Biochemist: A leucine on one helix of the target sits in a ring of binder side chains. That target is AllR, an HTH-type transcriptional repressor from Pseudomonas, and its partner is a 64-residue minibinder.

The target sequence, possibly a single domain, is: MQGQIMSLKTLNISLELLSRFSAERFSWGVREMSAEMGLSPSAVQRIMSTFAKQGFLRQQTETRRYELGVRFWEYGLLFRDRLQLSDAPAIWLREVATEQGETVYLNFLDGHTSVCVQVADSTEHVQLNIKPGERTSLHAGSRGKVMLAFLPTQMRNLILEETFVSLPMDEARQRRSSLHADLDSVHEQGFCVSRSERLKDVVGLSFPLFDARSIVMGSVTIGGPGARMTDEKLQACMSPMRQLAEQLQRHFRKFL

The starting binder is: DDITDFLEYFLLQNKDFFLKRAKRKLKDSDSDLVLLYVFEYKGKTVYIYFKNDDDFTLTYKVED

This is the structural model for those sequences.
Amino acid sequence: MQGQIMSLKTLNISLELLSRFSAERFSWGVREMSAEMGLSPSAVQRIMSTFAKQGFLRQQTETRRYELGVRFWEYGLLFRDRLQLSDAPAIWLREVATEQGETVYLNFLDGHTSVCVQVADSTEHVQLNIKPGERTSLHAGSRGKVMLAFLPTQMRNLILEETFVSLPMDEARQRRSSLHADLDSVHEQGFCVSRSERLKDVVGLSFPLFDARSIVMGSVTIGGPGARMTDEKLQACMSPMRQLAEQLQRHFRKFL
Amino acid sequence: DDITDFLEYFLLQNKDFFLKRAKRKLKDSDSDLVLLYVFEYKGKTVYIYFKNDDDFTLTYKVED
């Protein structure tokens, strides 16, 4: 049996151009973007002006620089409202965060990354600073590892190979082997605890979320400073977090 | 069928990895067809290739 997926090269390049817009670099001139992407100025101008005509970018009149347009806000609201993220899910996250005194956040799997889509902040003075829209890798921290553990074996293997591809061969092999063993344990127990993997002195507890086809689609995490996230605290969080995961899973199966 | 549905999902979810891997392999080769990945799925062997053409096509072959 044979098949193929045709390339959409021009569309991919255009989307990659959009990915250069960030909080750190929110405004781009054509020459700057041309240098950044290694594209001709004329190609960049065509792409950015096309996005501007459709409202995805806007060009400043005097500087001729481009920034994100209001269309992204419109689609962000549609996504949030379609999934009712500000309704029951927000309430459920808040209830657990208030009861446990730690930050609770909802993550979606998107390709090879974890995207935070909803946060209930801790009321403590020292707390995690997690914002909706933030992406993290799948290989470090409980929120990503708990999803990675339930991906098809073929996809897990590929992700780990690419994650460590730049390391020396022996080091890459050791890192992959250690992570596979960790992920096997996560798969068996059905949750992940991480300690100081992404951020020093931060502890997280995550549960996976499955869609109606039993394919992992996200995770829900409670996390905070290691000084508060003791073994006793983690044990106390287990039942509330498992129940929260079940509620969220039932909710999203209606929409996804 | 089930294997076709999985392969469409698998290729779409991993397209960026496959394109990066293809670029690395082509740095040292002029091959027209580059093997990127091989795996087992439901008793069959799946081969993922990159066609070194103007469209940068990903293809697959399934063998018993």
């Amino acid at each position: 049996m044979q098949g193929q997926i045709m390339s959409l090269k021009t569309l991919n390049i255009s989307l990659e151009l959009l990915s250069r817009f960030s909080a750190e670099r929110f405004s781009w001139g054509v020459r700057e973007m041309s240098a950044e992407m290694g594209l001709s100025p004329s190609a960049v101008q065509r792409i950015m002006s096309t996005f501007a005509k459709q409202g995805f970018l806007r060009q400043q009149t005097e500087t001729r620089r481009y920034e994100l347009g209001v269309r992204f806000w419109e689609y962000g609201l549609l996504f949030r409202d379609r999934l009712q993220l500000s309704d029951a899910p927000a309430i459920w996250l808040r209830e657990v965060a208030t009861e446990q005194g730690e930050t609770v956040y909802l993550n979606f799997l998107d390709g090879h990354t974890s995207v935070c889509v909803q946060v209930a902040d801790s009321t403590e003075h020292v707390q995690l600073n997690i914002k909706p829209g933030e992406r993290t890798s799948l290989h470090a921290g409980s929120r990503g590892k708990v999803m990675l553990a339930f991906l098809p074996t073929q996809m897990r293997n590929l992700i780990l190979e690419e994650t460590f591809v730049s390391l020396p061969m022996d080091e890459a092999r050791q890192r992959r082997s250690s992570l596979h063993a960790d992920l096997d344990s996560v798969h068996e127990q059905g949750f992940c605890v991480s300690r100081s993997e992404r951020l020093k002195d931060v502890v997280g507890l995550s549960f996976p979320l499955f869609d109606a086809r039993s394919i992992v689609m996200g995770s829900v995490t409670i996390g905070g400073p290691g000084a508060r996230m003791t073994d006793e605290k983690l044990q106390a969080c287990m039942s509330p977090m498992r129940q929260l995961a079940e509620q969220l899973q039932r909710h999203f199966r209606k929409f996804l | 069928d089930d294997i076709t549905d999985f392969l469409e999902y698998f290729l779409l979810q991993n397209k960026d990895f496959f394109l990066k891997r293809a670029k690395r392999k082509l740095k040292d080769s002029d091959s027209d067809l580059v093997l990127l990945y091989v795996f087992e799925y439901k008793g069959k062997t799946v081969y993922i290739y990159f066609k070194n053409d103007d469209d940068f096509t990903l293809t697959y072959k399934v063998e018993d």

How do they meet?

Structural biologist: All the structures and binding effects here are computed, not measured. Your leucine is target L158. Binder helix 1 and strand 1 cover the target stretch from Q154 to E162, while binder strand 3 pairs with the target's N-terminal strand. Each round makes a substitution in the template, the best design so far, and is compared with it.

Biochemist: What does L to Y at position 12, in binder helix 1, do?

Structural biologist: Predicted affinity is about the same, so the template stays. Leucine and tyrosine both rest against target I5, and the larger ring finds no new partner.

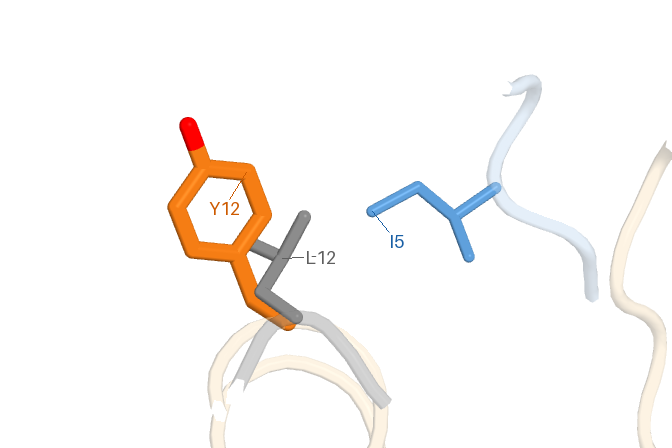
L to Y at position 12 beside target I5, with the old side chain gray, the new one orange and target residues blue. Only one of the repeated predictions is pictured each time, with dashes for its possible hydrogen bonds; a bond that most other predictions lack is treated as absent in the text.

Biochemist: And Y to V at position 9, in the same helix?

Structural biologist: It is computed to be neutral and isn't kept. Tyrosine lies against target M155, whereas valine has no stable contact. Binder F6 also leaves target P152, while binder Y37 gains a hydrogen bond to the target's L158 backbone, which may compensate.

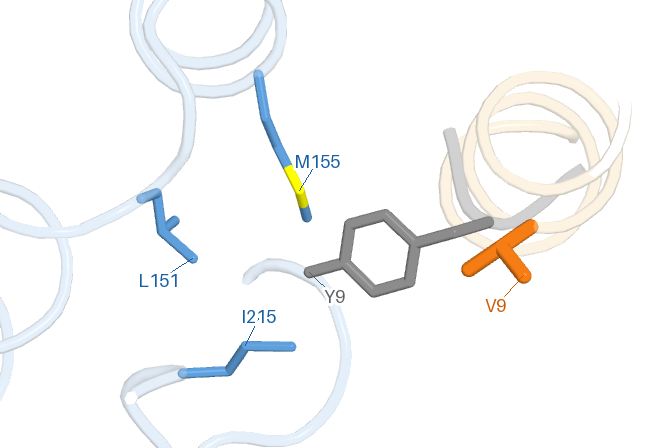
Y to V at position 9, with target L151, M155 and I215.

Biochemist: What about L to M at position 11, also in helix 1?

Structural biologist: Predicted affinity hardly moves, and leucine stays. Methionine gives up leucine's contact with target I5, so that contact seems to contribute little.

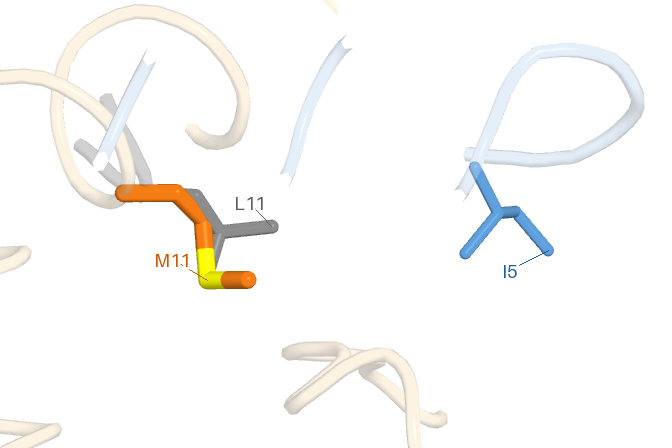
L to M at position 11, with target I5.

Biochemist: How does D to F at position 1, the binder's N-terminus, fare?

Structural biologist: Predicted affinity is essentially unchanged, as is the template. Aspartate only grazes target M1, while phenylalanine settles against target R213 and I215. Target Q154 gains a contact with binder F6 but loses its backbone hydrogen bond to binder Y37, so the changes may cancel.

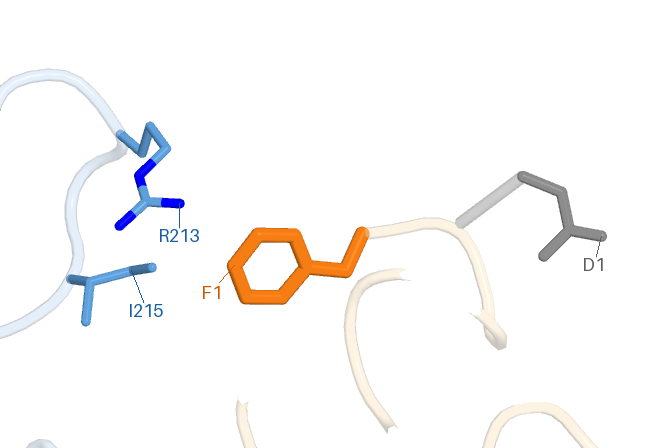
D to F at position 1, with target R213 and I215 and the old binder overlaid on the new pose.

Biochemist: Back in helix 1, what comes of Q to F at position 13?

Structural biologist: It is computed to be neutral, so glutamine remains. Glutamine touches target M155, and phenylalanine adds target L109, G111, H112, L151 and I159. Binder F6 and Y41 gain contacts too. However, binder F17 leaves target I159, and binder Y37 and E40 lose their hydrogen bonds to target Q154. Broader packing in one place apparently has a price elsewhere.

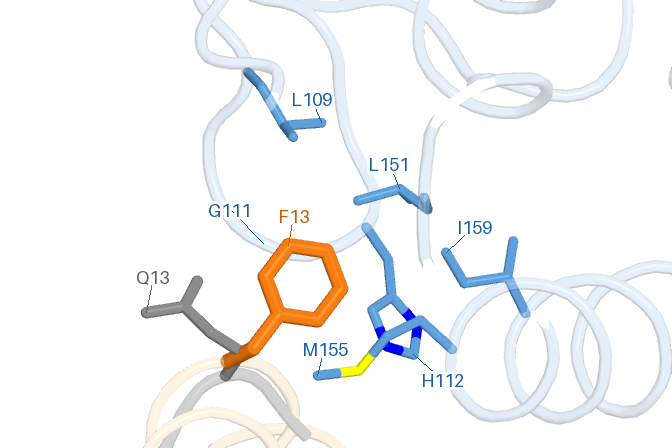
Q to F at position 13, with target L109, G111, H112, L151, M155 and I159.

Biochemist: And F to D at position 39, in strand 1?

Structural biologist: Predicted affinity is lower, and phenylalanine is retained. Its ring lies against target Q154. With aspartate, the pose is too uncertain to describe. Replacing a broad nonpolar surface with a charge is a plausible cause, but the contacts can't confirm it.

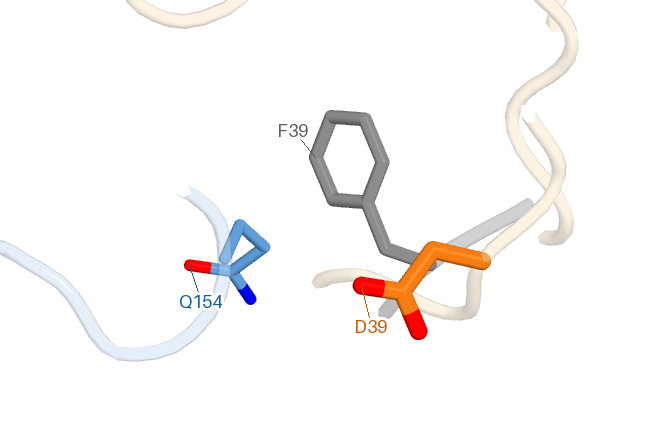
F to D at position 39, with target Q154.

Biochemist: What happens with N to S at position 14, in helix 1?

Structural biologist: Predicted affinity rises sharply, and this becomes the template. Asparagine sits against target L158, whereas serine hydrogen-bonds to target H112. Binder F6, Y9 and F10 gain contacts with target Q154, I215 and L158, respectively, though binder I3 leaves target M1. The smaller side chain may let the helix settle more snugly, so the new bond need not be the main cause.

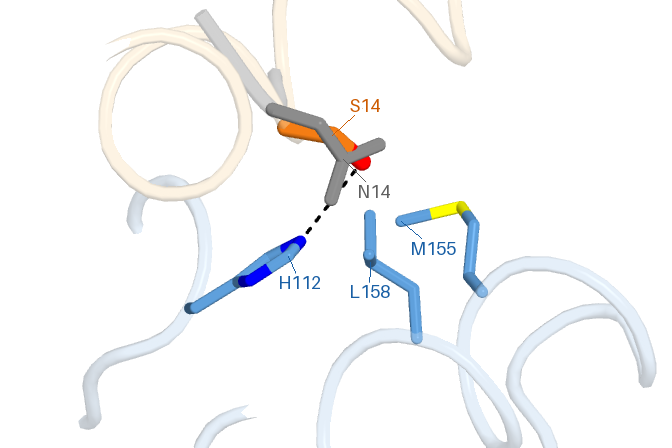
N to S at position 14, with target H112, M155 and L158.

Biochemist: With binder S14 in place, what about T to E at position 4, early in that helix?

Structural biologist: Predicted affinity holds level, and the substitution is dropped. Glutamate makes fuller contact with target M1 than threonine does, but touching a chain end may be worth little.

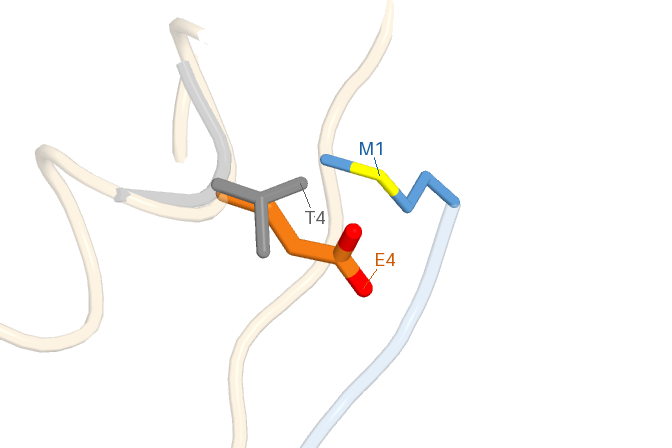
T to E at position 4, with target M1.

Biochemist: And F to L at position 17, farther along the helix?

Structural biologist: Predicted affinity is higher, so L17 joins S14 in the template. Leucine touches the same target residues as phenylalanine: H112, L158, I159 and E162. Hydrogen bonds to target H112 from binder S14 and the binder's Q13 backbone disappear. The contacts don't explain the gain, though a smaller aliphatic group may fit this partly nonpolar patch more easily.

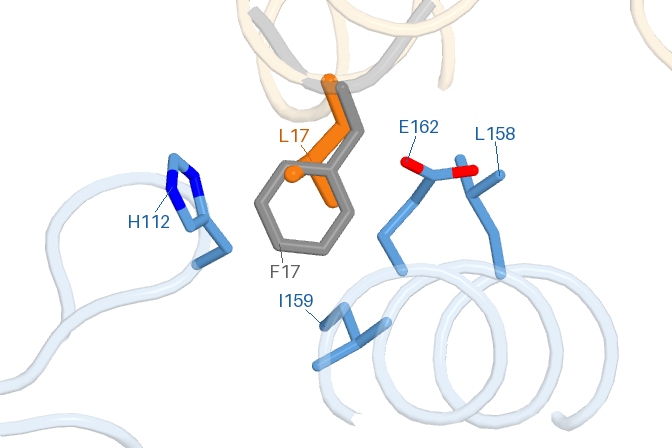
F to L at position 17, with target H112, L158, I159 and E162.

Biochemist: What does Y to W at position 37, in strand 1, give?

Structural biologist: It is computed to be unfavorable, and tyrosine stays. Tyrosine rests on target L158 and hydrogen-bonds to the target backbone at Q154 and L158. Tryptophan touches target N157, L158 and E161 but makes neither bond, suggesting that extra surface can't replace a well-placed hydroxyl.

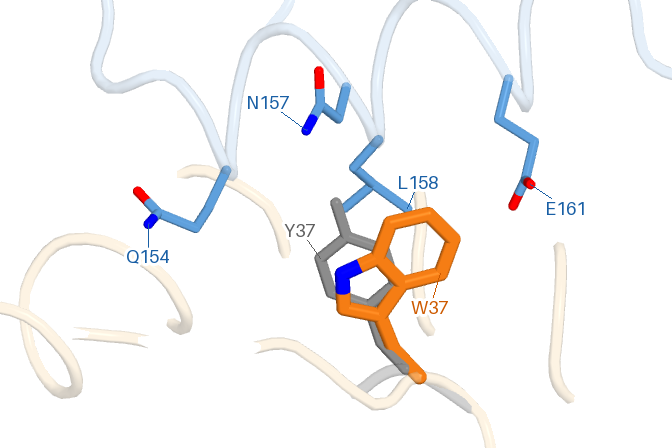
Y to W at position 37, with target Q154, N157, L158 and E161.

Biochemist: How about F to D at position 10, in helix 1?

Structural biologist: Predicted affinity falls steeply, so the template stands. Phenylalanine nestles against target Q154, M155 and L158, while aspartate merely brushes target M155 and I215. Binder Y9 loses target M155 and I215, and binder L11 loses target I5. Binder D16 gains a hydrogen bond to target H112, but a charge facing methionine and leucine probably unsettles the helix's packing.

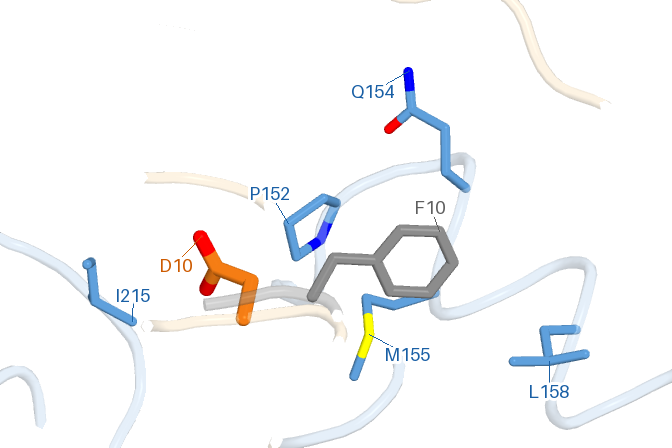
F to D at position 10, with target P152, Q154, M155, L158 and I215.

Biochemist: And Y to H at position 37?

Structural biologist: Predicted affinity is lower, and the template keeps tyrosine. Histidine only skims target L158 and E161 and, like tryptophan, lacks the bonds to the target backbone. It is polar, but probably too short to reach where the hydroxyl does.

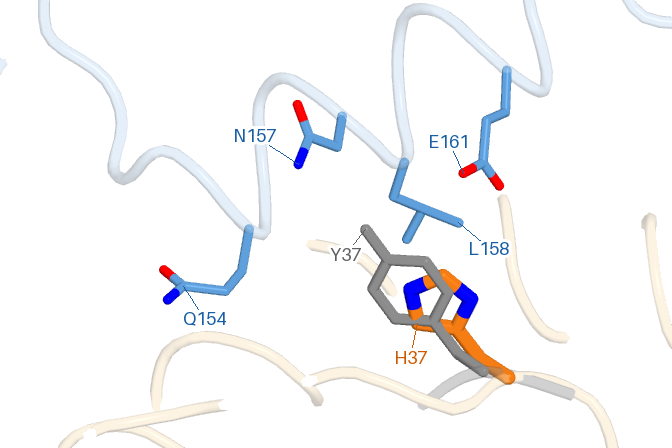
Y to H at position 37, with target Q154, N157, L158 and E161.

Biochemist: In strand 3, what does T to F at position 59 do?

Structural biologist: It is computed to be neutral and isn't carried forward. Either side chain lies against target Q4. Strands pair through their backbones, which may explain the indifference.

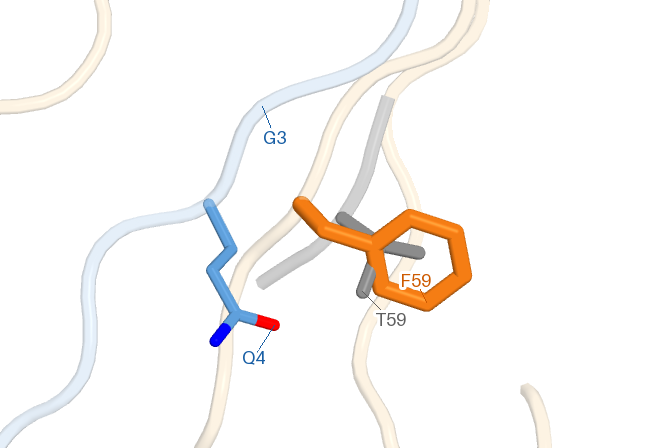
T to F at position 59, with target G3 and Q4.

Biochemist: And T to Y at position 57, in the loop before that strand?

Structural biologist: Predicted affinity stays about level, so threonine remains. Both residues touch target Q4 and M6, and the ring reaches nothing new.

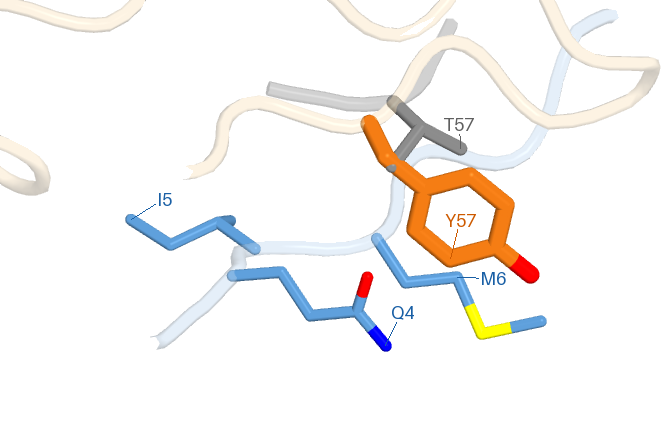
T to Y at position 57, with target Q4, I5 and M6.

Biochemist: What follows from R to N at position 21, in helix 1?

Structural biologist: It is computed to be strongly unfavorable, and arginine is kept. Arginine forms salt bridges with target E161 and E162, whereas the short, neutral asparagine scarcely reaches E162. Binder Y37 also loses its bond to the target's Q154 backbone, though binder I3 regains target M1. Losing the charge pairing is the likeliest cause.

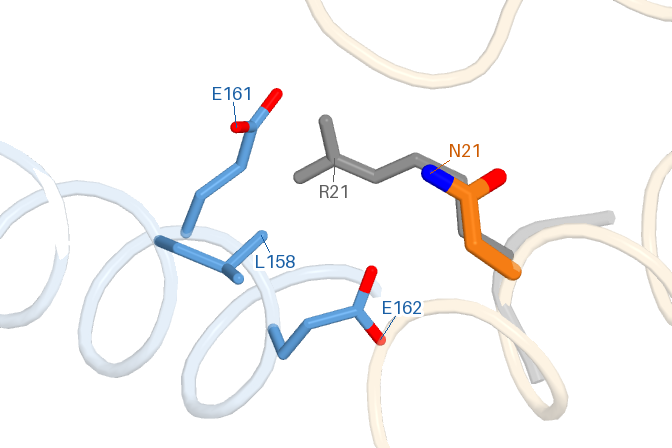
R to N at position 21, with target L158, E161 and E162.

Biochemist: What about F to V at position 10?

Structural biologist: Predicted affinity is about the same, and the template is unchanged. Valine keeps the contact with target M155 while giving up target Q154 and L158. Set beside aspartate, this suggests that being nonpolar matters more here than being large.

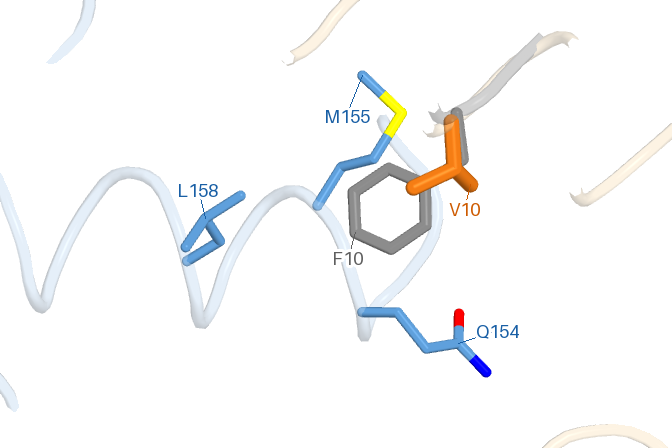
F to V at position 10, with target Q154, M155 and L158.

Biochemist: And F to Y at position 10?

Structural biologist: Predicted affinity falls, so phenylalanine stays. Tyrosine still touches target Q154 and M155 and hydrogen-bonds to the Q154 backbone, but leaves target L158. Binder Y37 loses its bonds to the target backbone and instead bonds to and rests against target E161. The added hydroxyl may be competing with binder Y37 for the same site.

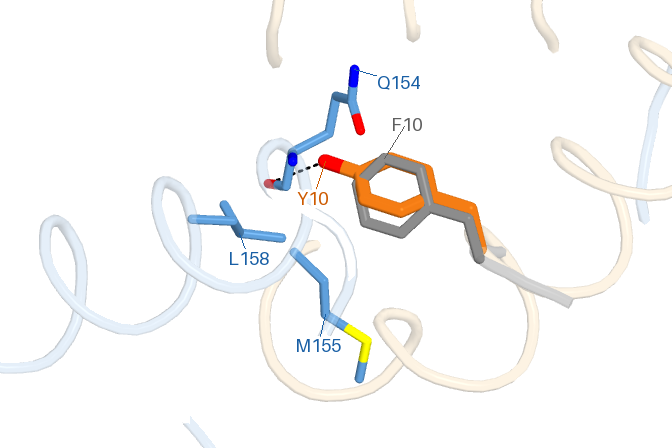
F to Y at position 10, with target Q154, M155 and L158.

Biochemist: How does L to R at position 12 fare?

Structural biologist: It is computed to be neutral, and leucine remains. In this template, both side chains only graze target I5. The position seems peripheral, consistent with its also tolerating tyrosine.

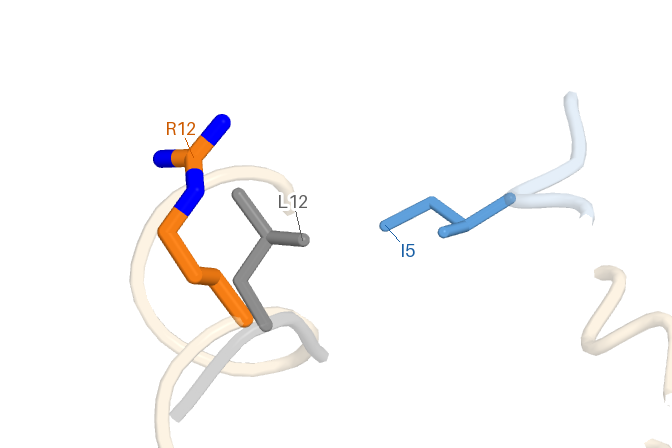
L to R at position 12, with target I5.

Biochemist: Which design is best overall?

Structural biologist: The one carrying N to S at position 14 and F to L at position 17. Its predicted affinity is much higher than the starting binder's, and its interface is modelled with confidence.

Its sequence is: DDITDFLEYFLLQSKDLFLKRAKRKLKDSDSDLVLLYVFEYKGKTVYIYFKNDDDFTLTYKVED

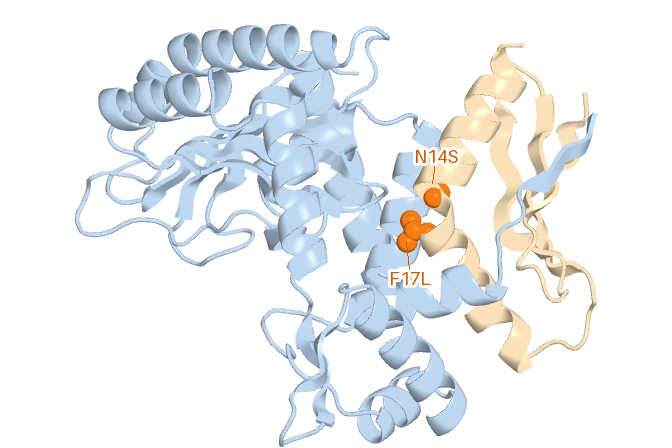
The final complex, with the target pale blue, the binder pale orange and the substituted binder side chains, S14 and L17, as orange spheres.

Biochemist: So what does this target want from a binder?

Structural biologist: The predictions favor a close fit around target M155 and L158. On the binder, that means a nonpolar side chain at position 10, either phenylalanine or valine, with serine over asparagine at 14 and leucine over phenylalanine at 17. They also favor tyrosine at 37 to hydrogen-bond to the target backbone, phenylalanine at 39 against target Q154, and the long, positive arginine at 21 to pair with target E161 and E162.

In the model, binder R24 adds a salt bridge to target E162, and binder D55, L58, Y60 and V62 make backbone hydrogen bonds along the target's N-terminal segment, though no round tests those residues.

The predictions argue against aspartate at binder positions 10 or 39, tyrosine at 10, tryptophan or histidine at 37, and a short, neutral residue such as asparagine at 21. Extra bulk at 1, 12, 13, 57 or 59 brings no predicted gain, even where it adds contacts.